Designing a minibinder for the tautomerase PptA

The target is the tautomerase PptA from Gammaproteobacteria: MPHVKIQHFPQVLSQSAKNTLAEEITRVITQALQCDAGVVSIAIEQVSADDWQTQVYRPEIENKKDSLIKVPNY

The starting binder is: SNELVVIRIDMDDGRTAIARVRRDSRDTLRIDLRLRDNRTGRVRTRTVIAPLSPSMTLVDIILTALRALIAFILS

Here is the predicted structure of the unmutated complex.
Amino acid sequence: MPHVKIQHFPQVLSQSAKNTLAEEITRVITQALQCDAGVVSIAIEQVSADDWQTQVYRPEIENKKDSLIKVPNY
Amino acid sequence: SNELVVIRIDMDDGRTAIARVRRDSRDTLRIDLRLRDNRTGRVRTRTVIAPLSPSMTLVDIILTALRALIAFILS
């Protein structure tokens, strides 16, 4: 059950851009990993420049914060 | 730094895949790929240089990196 998390440098993403990402990422993952689209979850987070070094690419943080929210199916 | 995006994929088989994307030059992206098997601690890495054009949006960059990461997972 793939969980995808995307962290990006500060740039505003429109809802349309987020919808495009959800659709295209799901397609690529389901085709490549041969799993059902319903088991794919995708989260996207804009990270401030100040927080980049402390928050990005921190495996020890990934599952200890129950605040991670699965992106709804849109 | 020139870092733009980090993508992480957590898989049910106990692997974690990460792509770190940065601008390499005016015309290129550097994508550093890492795949860790959390059960054994084994890590594979690879670097991919991809074209960057003025027309590419953040969405395009994310998708480029995702495709590279998926190809790495499957290799």
């Amino acid at each position: 059950m793939p969980h995808v998390k995307i962290q990006h440098f500060p740039q505003v993403l429109s809802q349309s851009a987020k919808n495009t990402l959800a659709e295209e990422i799901t397609r690529v993952i389901t085709q490549a990993l041969q799993c059902d689209a319903g088991v794919v979850s995708i989260a996207i987070e804009q990270v401030s420049a100040d927080d980049w070094q402390t928050q990005v690419y921190r495996p020890e943080i990934e599952n200890k914060k129950d605040s991670l929210i699965k992106v709804p199916n849109y | 730094s020139n870092e733009l995006v980090v993508i992480r994929i957590d898989m049910d088989d106990g692997r974690t895949a990460i792509a770190r994307v940065r601008r390499d030059s005016r015309d290129t992206l550097r994508i550093d790929l890492r795949l860790r098997d959390n059960r054994t601690g084994r890590v594979r890495t690879r670097t991919v240089i991809a074209p960057l054009s003025p027309s590419m949006t953040l969405v395009d960059i994310i998708l480029t990196a995702l495709r590279a990461l998926i190809a790495f997972i499957l290799s």

Nothing here has been tested at the bench: every structure and every effect on binding is a model's prediction.

1. What would you expect from replacing V with A at position 21 of the binder and D with N at position 37? Both are strand residues with no lasting hold on the target. Prediction: stronger binding, probably. Neither new residue engages the target, though binder V5 picks up target H8 and binder R8 loses its salt bridge to target E62. The benefit may be indirect, and neither replacement can claim it alone. This mutant becomes the parent, the design that new mutants are built on and compared with.

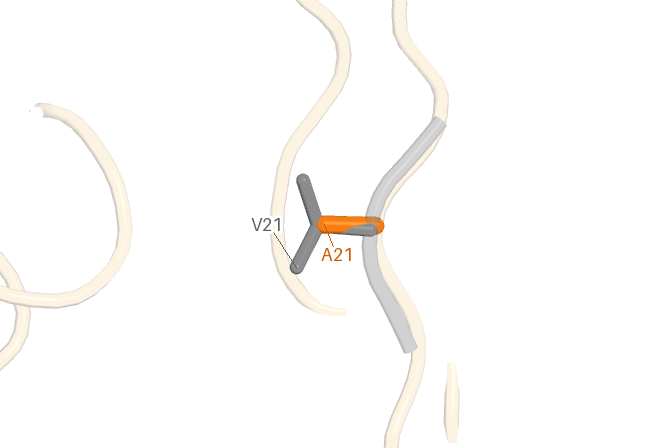
V to A at position 21, with no target residue near enough to draw; close-ups show old side chains in gray, new ones in orange and target residues in blue. Throughout, dashed lines are the polar contacts of just the one model drawn; the text counts only contacts that most of the models share.

2. How would S to Y at position 1, with D to M at position 32, change the interaction? The binder's S1 only grazes target W52, and its D32 makes no regular contact. Prediction: they would weaken it greatly. Neither new side chain settles against the target, so the contacts leave the drop unexplained. The parent stays.

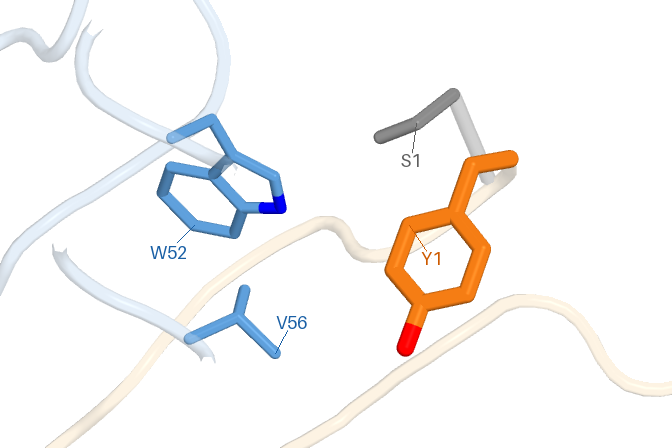
S to Y at position 1, with target W52 and V56.

3. Suppose a colleague thinks I to Y at position 73 weakens binding: do you agree? This binder loop residue just brushes target L33. Prediction: yes, the mutant binds more weakly. Y73 and binder L74 now both rest against target L33, and binder L58 reaches target P10, but binder I70 loses target V28. The larger ring may gain its contact at the expense of the neighboring helix.

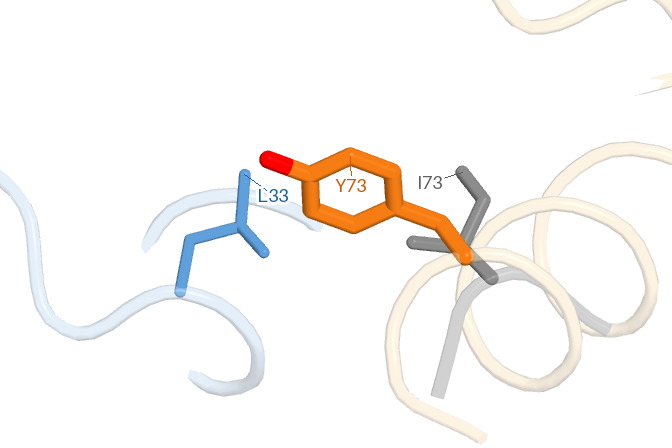
I to Y at position 73, with target L33.

4. How would you rate L to V at position 4? On the binder's first strand, L4 meets target F9 through both backbone hydrogen bonding and side-chain packing. Prediction: harmful, most likely. The backbone bond survives, but the packing goes, and binder I70 also parts from target V28. Valine is probably too short to cover the aromatic ring, so leucine stays.

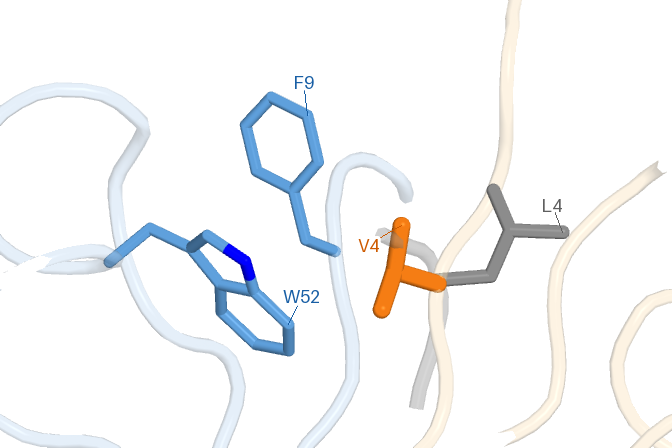
L to V at position 4, with target F9 and W52.

5. What should we expect from R to V at position 23 and S to T at position 25? Both sit in the binder's second strand, with no persistent target contact. Prediction: weaker binding, likely. The new residues stay off the target too, and the contacts offer no explanation. Neither replacement is kept.

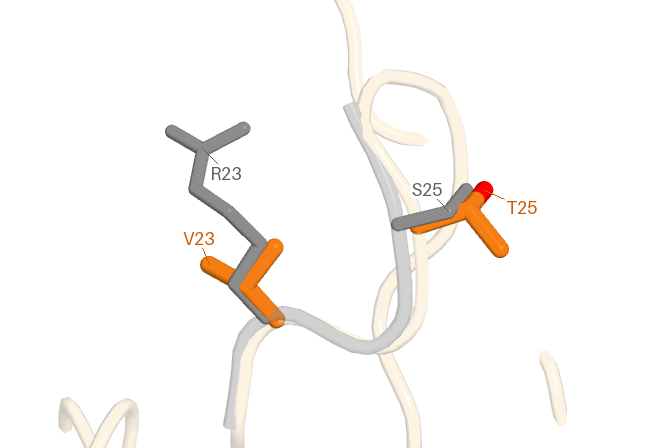
R to V at position 23 and S to T at position 25, with no target residue near enough to draw.

6. What would E to Q at position 3 and L to F at position 4 do to the interaction? The binder's E3 lies against target W52, while its L4 bonds to the backbone of target F9 and touches the ring. Prediction: they would weaken it. Q3 keeps W52 and adds a hydrogen bond to it. F4 retains only the backbone bond, and binder R20 loses target Y57. Like valine, phenylalanine misses the packing with F9, suggesting that leucine's shape matters, although Q3 may share the blame.

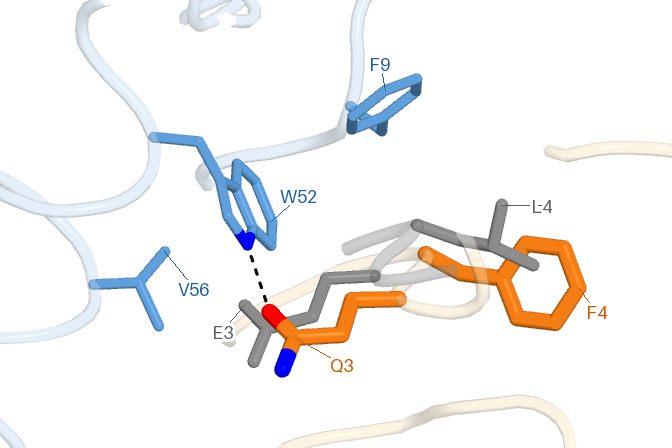
L to F at position 4 and E to Q at position 3, with target F9, W52 and V56.

7. Is it true that L to F at position 74 gives a poorer binder than the parent? Near the end of the binder chain, L74 leans on target A32. Prediction: yes, a much poorer one. F74 reaches both A32 and L33 of the target, while binder R20 loses target Y57. As at position 73, a ring may be too bulky for this edge, though the contacts hardly account for so large a drop.

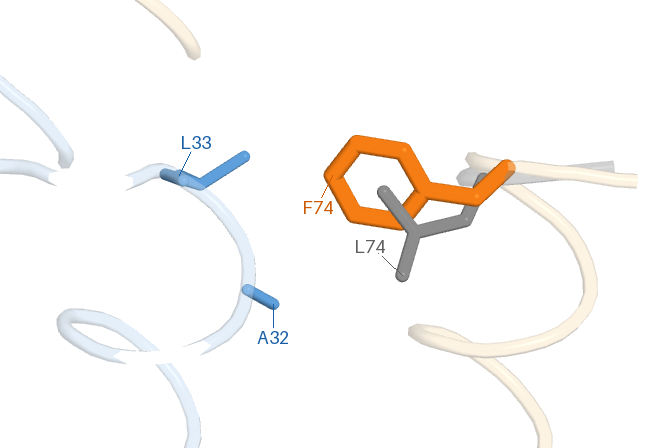
L to F at position 74, with target A32 and L33.

8. How does E to Q at position 3 rate alongside I to R at position 61? Binder E3 rests on target W52, and I61, in the binder's helix, has no stable target partner. Prediction: harmful, most likely. Q3 leaves W52 and hydrogen-bonds to target Q11, while R61 finds no partner. Binder L4 now touches W52, and binder V5 loses target H8. The start of the strand seems to sit differently, but the cost cannot be assigned to either replacement.

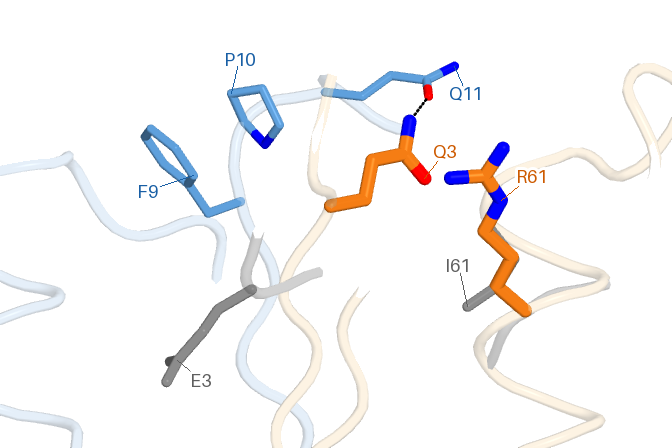
E to Q at position 3 and I to R at position 61, with the old binder laid onto the new pose and target F9, P10 and Q11 drawn.

9. What would you expect from L to R at position 66? From the binder's helix, L66 presses against I25 and V28 in a target helix. Prediction: far weaker binding, likely. The model can no longer place the binder reliably. Arginine would bring a charge into a hydrophobic patch, probably with nothing to make up for the water it must shed.

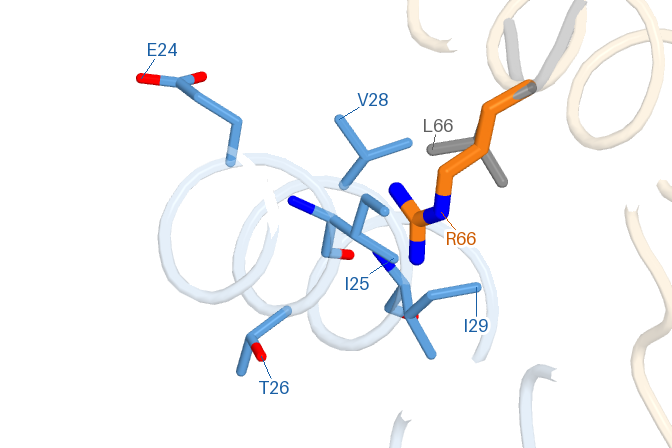
L to R at position 66, laid onto the parent's pose, with target E24, I25, T26, V28 and I29.

10. How would L to N at position 58 change the interaction? Early in the binder's helix, L58 nestles among target H8, Q11 and L13. Prediction: it would weaken it sharply. Of those partners, N58 keeps only Q11. A shorter, polar side chain probably cannot fill this nook or supply the nonpolar surface that suits target L13.

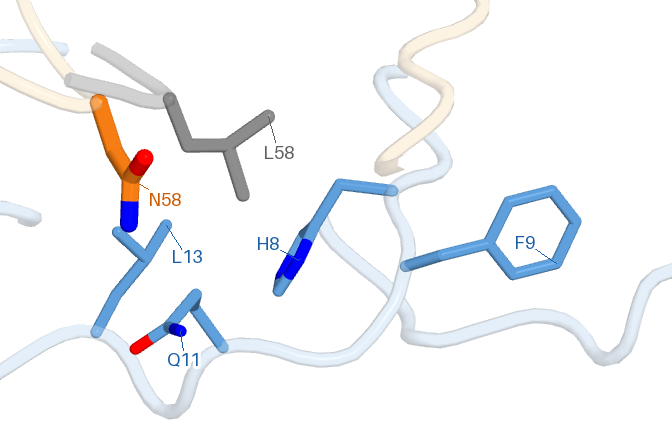
L to N at position 58, with target H8, F9, Q11 and L13.

11. Would a colleague be right that I to R at position 61, with L to F at position 66, weakens binding? Binder I61 does not engage the target, while L66 meets target I25 and V28. Prediction: no, binding is comparable. F66 extends to target I29, R61 remains unpartnered, and binder L4 gains target W52. Meanwhile binder E3, V5 and R20 lose target W52, H8 and Y57, respectively. Gains and losses may cancel, and the parent stays.

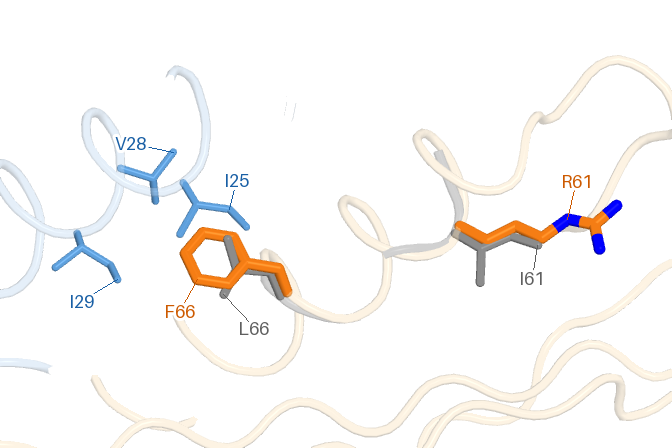
L to F at position 66 and I to R at position 61, with target I25, V28 and I29.

12. How would you rate I to Q at position 7? Binder I7 lies against target I6, in the middle of the paired strands. Prediction: very harmful, most likely. No trustworthy arrangement of the complex emerges. Isoleucine is nonpolar and favors strands, so an amide here may spoil both the packing and the pairing around it.

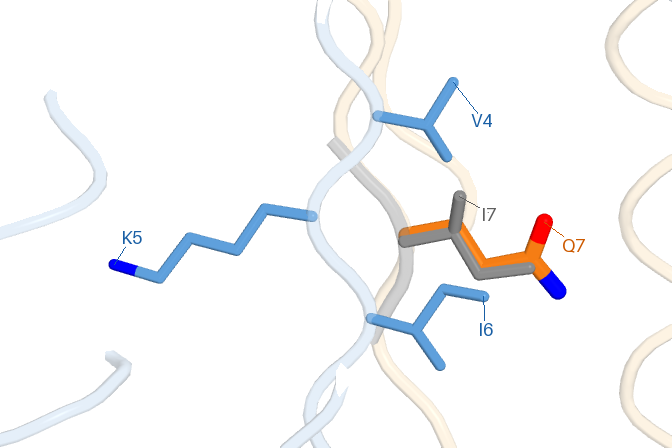
I to Q at position 7, with target V4, K5 and I6.

13. What should we expect from R to M at position 8 and M to W at position 11? Binder R8 shares backbone hydrogen bonding with target K5, and M11 touches target L33. Prediction: much weaker binding, likely. M8 preserves the backbone bond, and W11 contacts target P2 as well as L33. However, binder D12 loses its hydrogen bond and packing with target M1. The large tryptophan may pry this end of the strand away, though it is not tested alone.

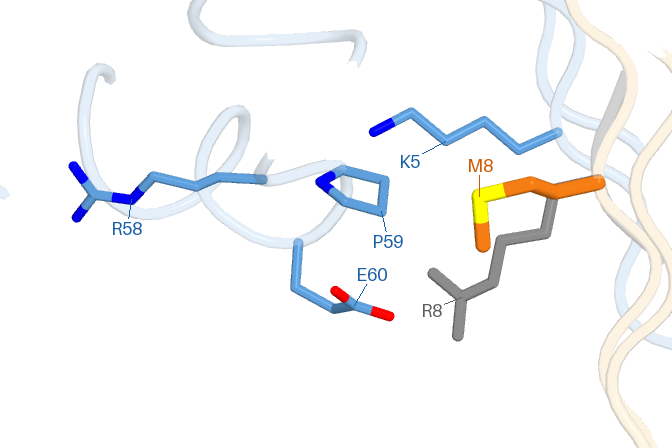
R to M at position 8, with target K5, R58, P59 and E60.

14. How would L to F at position 63 and L to P at position 74 alter the interaction? Binder L63 sits against target L21 and E24, and L74 against target A32. Prediction: they would strengthen it. F63 adds target I25, while P74 lets go of A32 and binder I70 takes it up. Binder V5 and V59 lose target H8 and A17, respectively. The ring may fill the space between the helices better, or proline may help the chain end settle. Both replacements carry into the new parent.

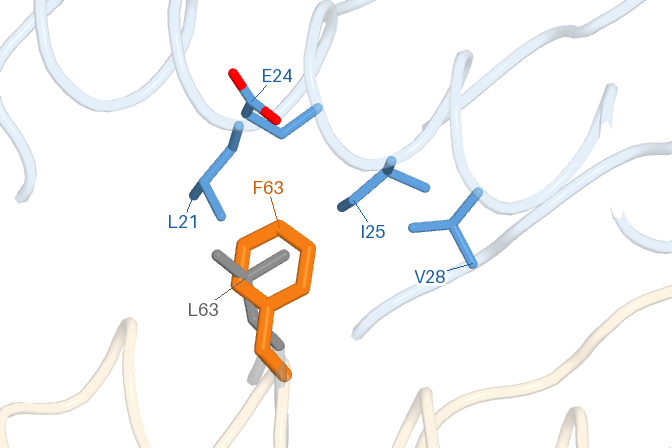
L to F at position 63, with target L21, E24, I25 and V28.

15. Is it true that L to F at position 66, on its own, weakens this parent's binding? Binder L66 still contacts target I25 and V28. Prediction: no, the mutant binds more strongly. F66 again reaches target I29, plausibly filling the hydrophobic patch more completely. Binder F63 trades target I25 for T20, binder R67 forms a salt bridge with target E24, and binder E3 gains target Y57. The even result of mutant 11 could reflect either R61 or the different parent. F66 is carried forward.

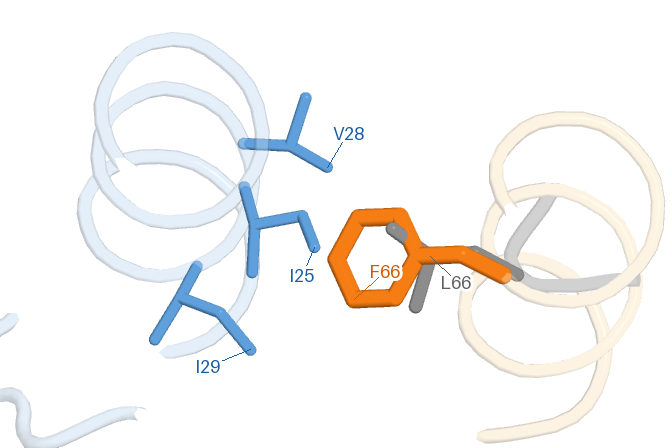
L to F at position 66, with target I25, V28 and I29.

16. How do I to Y at position 7 and F to V at position 66 rate together? Binder I7 meets target I6, while F66 covers target I25, V28 and I29. Prediction: very harmful, most likely. The model finds no convincing placement for the binder. Tyrosine may crowd the strand interface while valine leaves a gap between the helices, and either could be responsible.

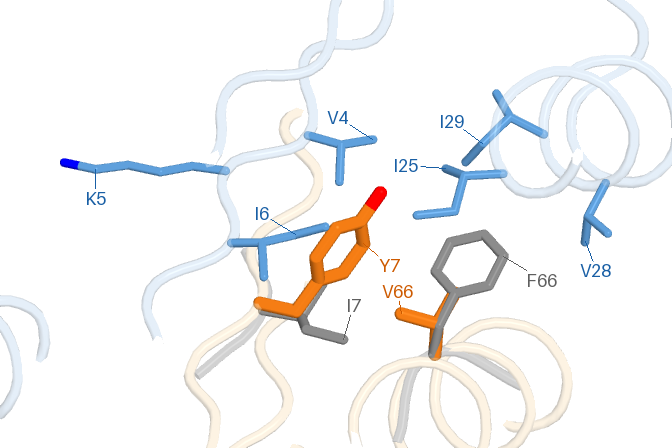
I to Y at position 7 and F to V at position 66, laid onto the parent's pose, with target V4, K5, I6, I25, V28 and I29.

17. What would you expect from L to D at position 58 and F to M at position 63? Binder L58 touches target H8, F9, Q11 and L13, and F63 touches target T20, L21 and E24. Prediction: far weaker binding, likely. D58 loses H8 and F9, and M63 swaps T20 for I25. Binder V5 and V59 regain their old partners, but binder L4 loses target F9 and binder I70 loses target A32. Given the asparagine result, another short polar residue at 58 is the likelier culprit, though M63 may contribute.

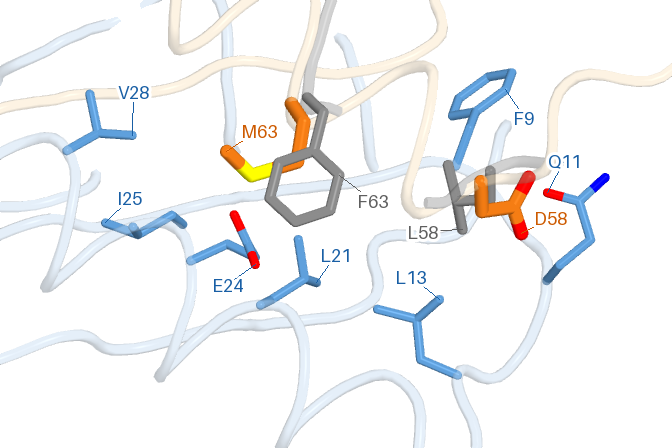
F to M at position 63 and L to D at position 58, with target F9, Q11, L13, L21, E24, I25 and V28.

18. How would R to D at position 8 change the interaction? Binder R8 holds target K5 through the backbone. Prediction: it likely wouldn't change it much. D8 keeps that bond, and a like-charge encounter between binder R67 and target R27 disappears. Because the link uses main-chain atoms, it can plausibly survive a reversal of side-chain charge. The parent stays.

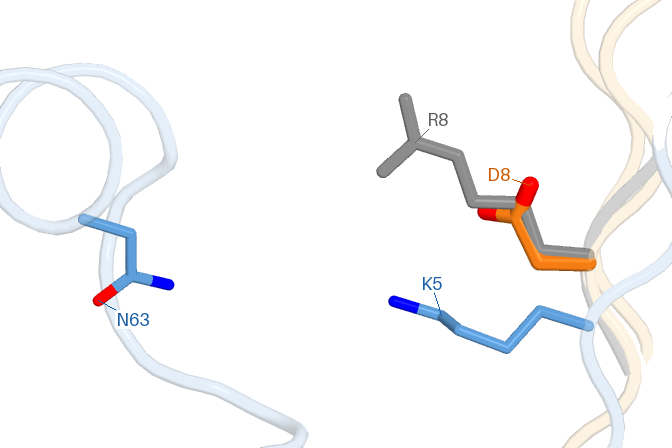
R to D at position 8, with target K5 and N63.

The best design overall is mutant 15, predicted to bind far better than the start, with a confidently modelled interface. It carries V to A at position 21, D to N at 37, L to F at 63 and 66, and L to P at 74.

Its sequence is: SNELVVIRIDMDDGRTAIARARRDSRDTLRIDLRLRNNRTGRVRTRTVIAPLSPSMTLVDIIFTAFRALIAFIPS

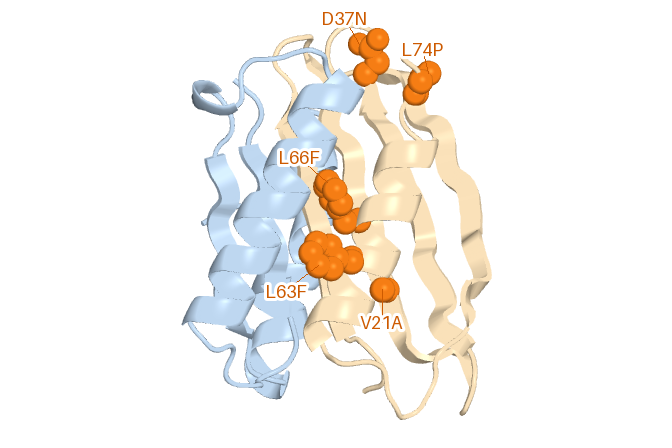
The final complex, with the target in pale blue, the binder in pale orange and the side chains that differ from the start as orange spheres.

What does PptA want from a binder? The predictions favor a strand that pairs with the target's own, with binder positions 4, 6, 8 and 10 bonding to the backbone of target F9, Q7, K5 and H3. Leucine suits position 4 and isoleucine suits 7, while 8 accepts either charge. Binder M11 against target L33 and D12 against target M1 appear worth preserving.

They also favor a hydrophobic helix face: leucine at 58 beside target H8 and L13, V59 and I62 against target L21, and I70 against target V28 and A32. Phenylalanine at 66, spanning target I25, V28 and I29, is the clearest single gain, while phenylalanine at 63 is supported only together with proline at 74. At the rim, binder R34 and R67 form modelled salt bridges with target E60 and E24.

The predictions argue against polar or charged replacements at 7, 58 and 66, and against aromatic rings at 73 and 74, even where those rings add contact. The side chains they favor fit their own patch of the target without unseating the rest of the interface.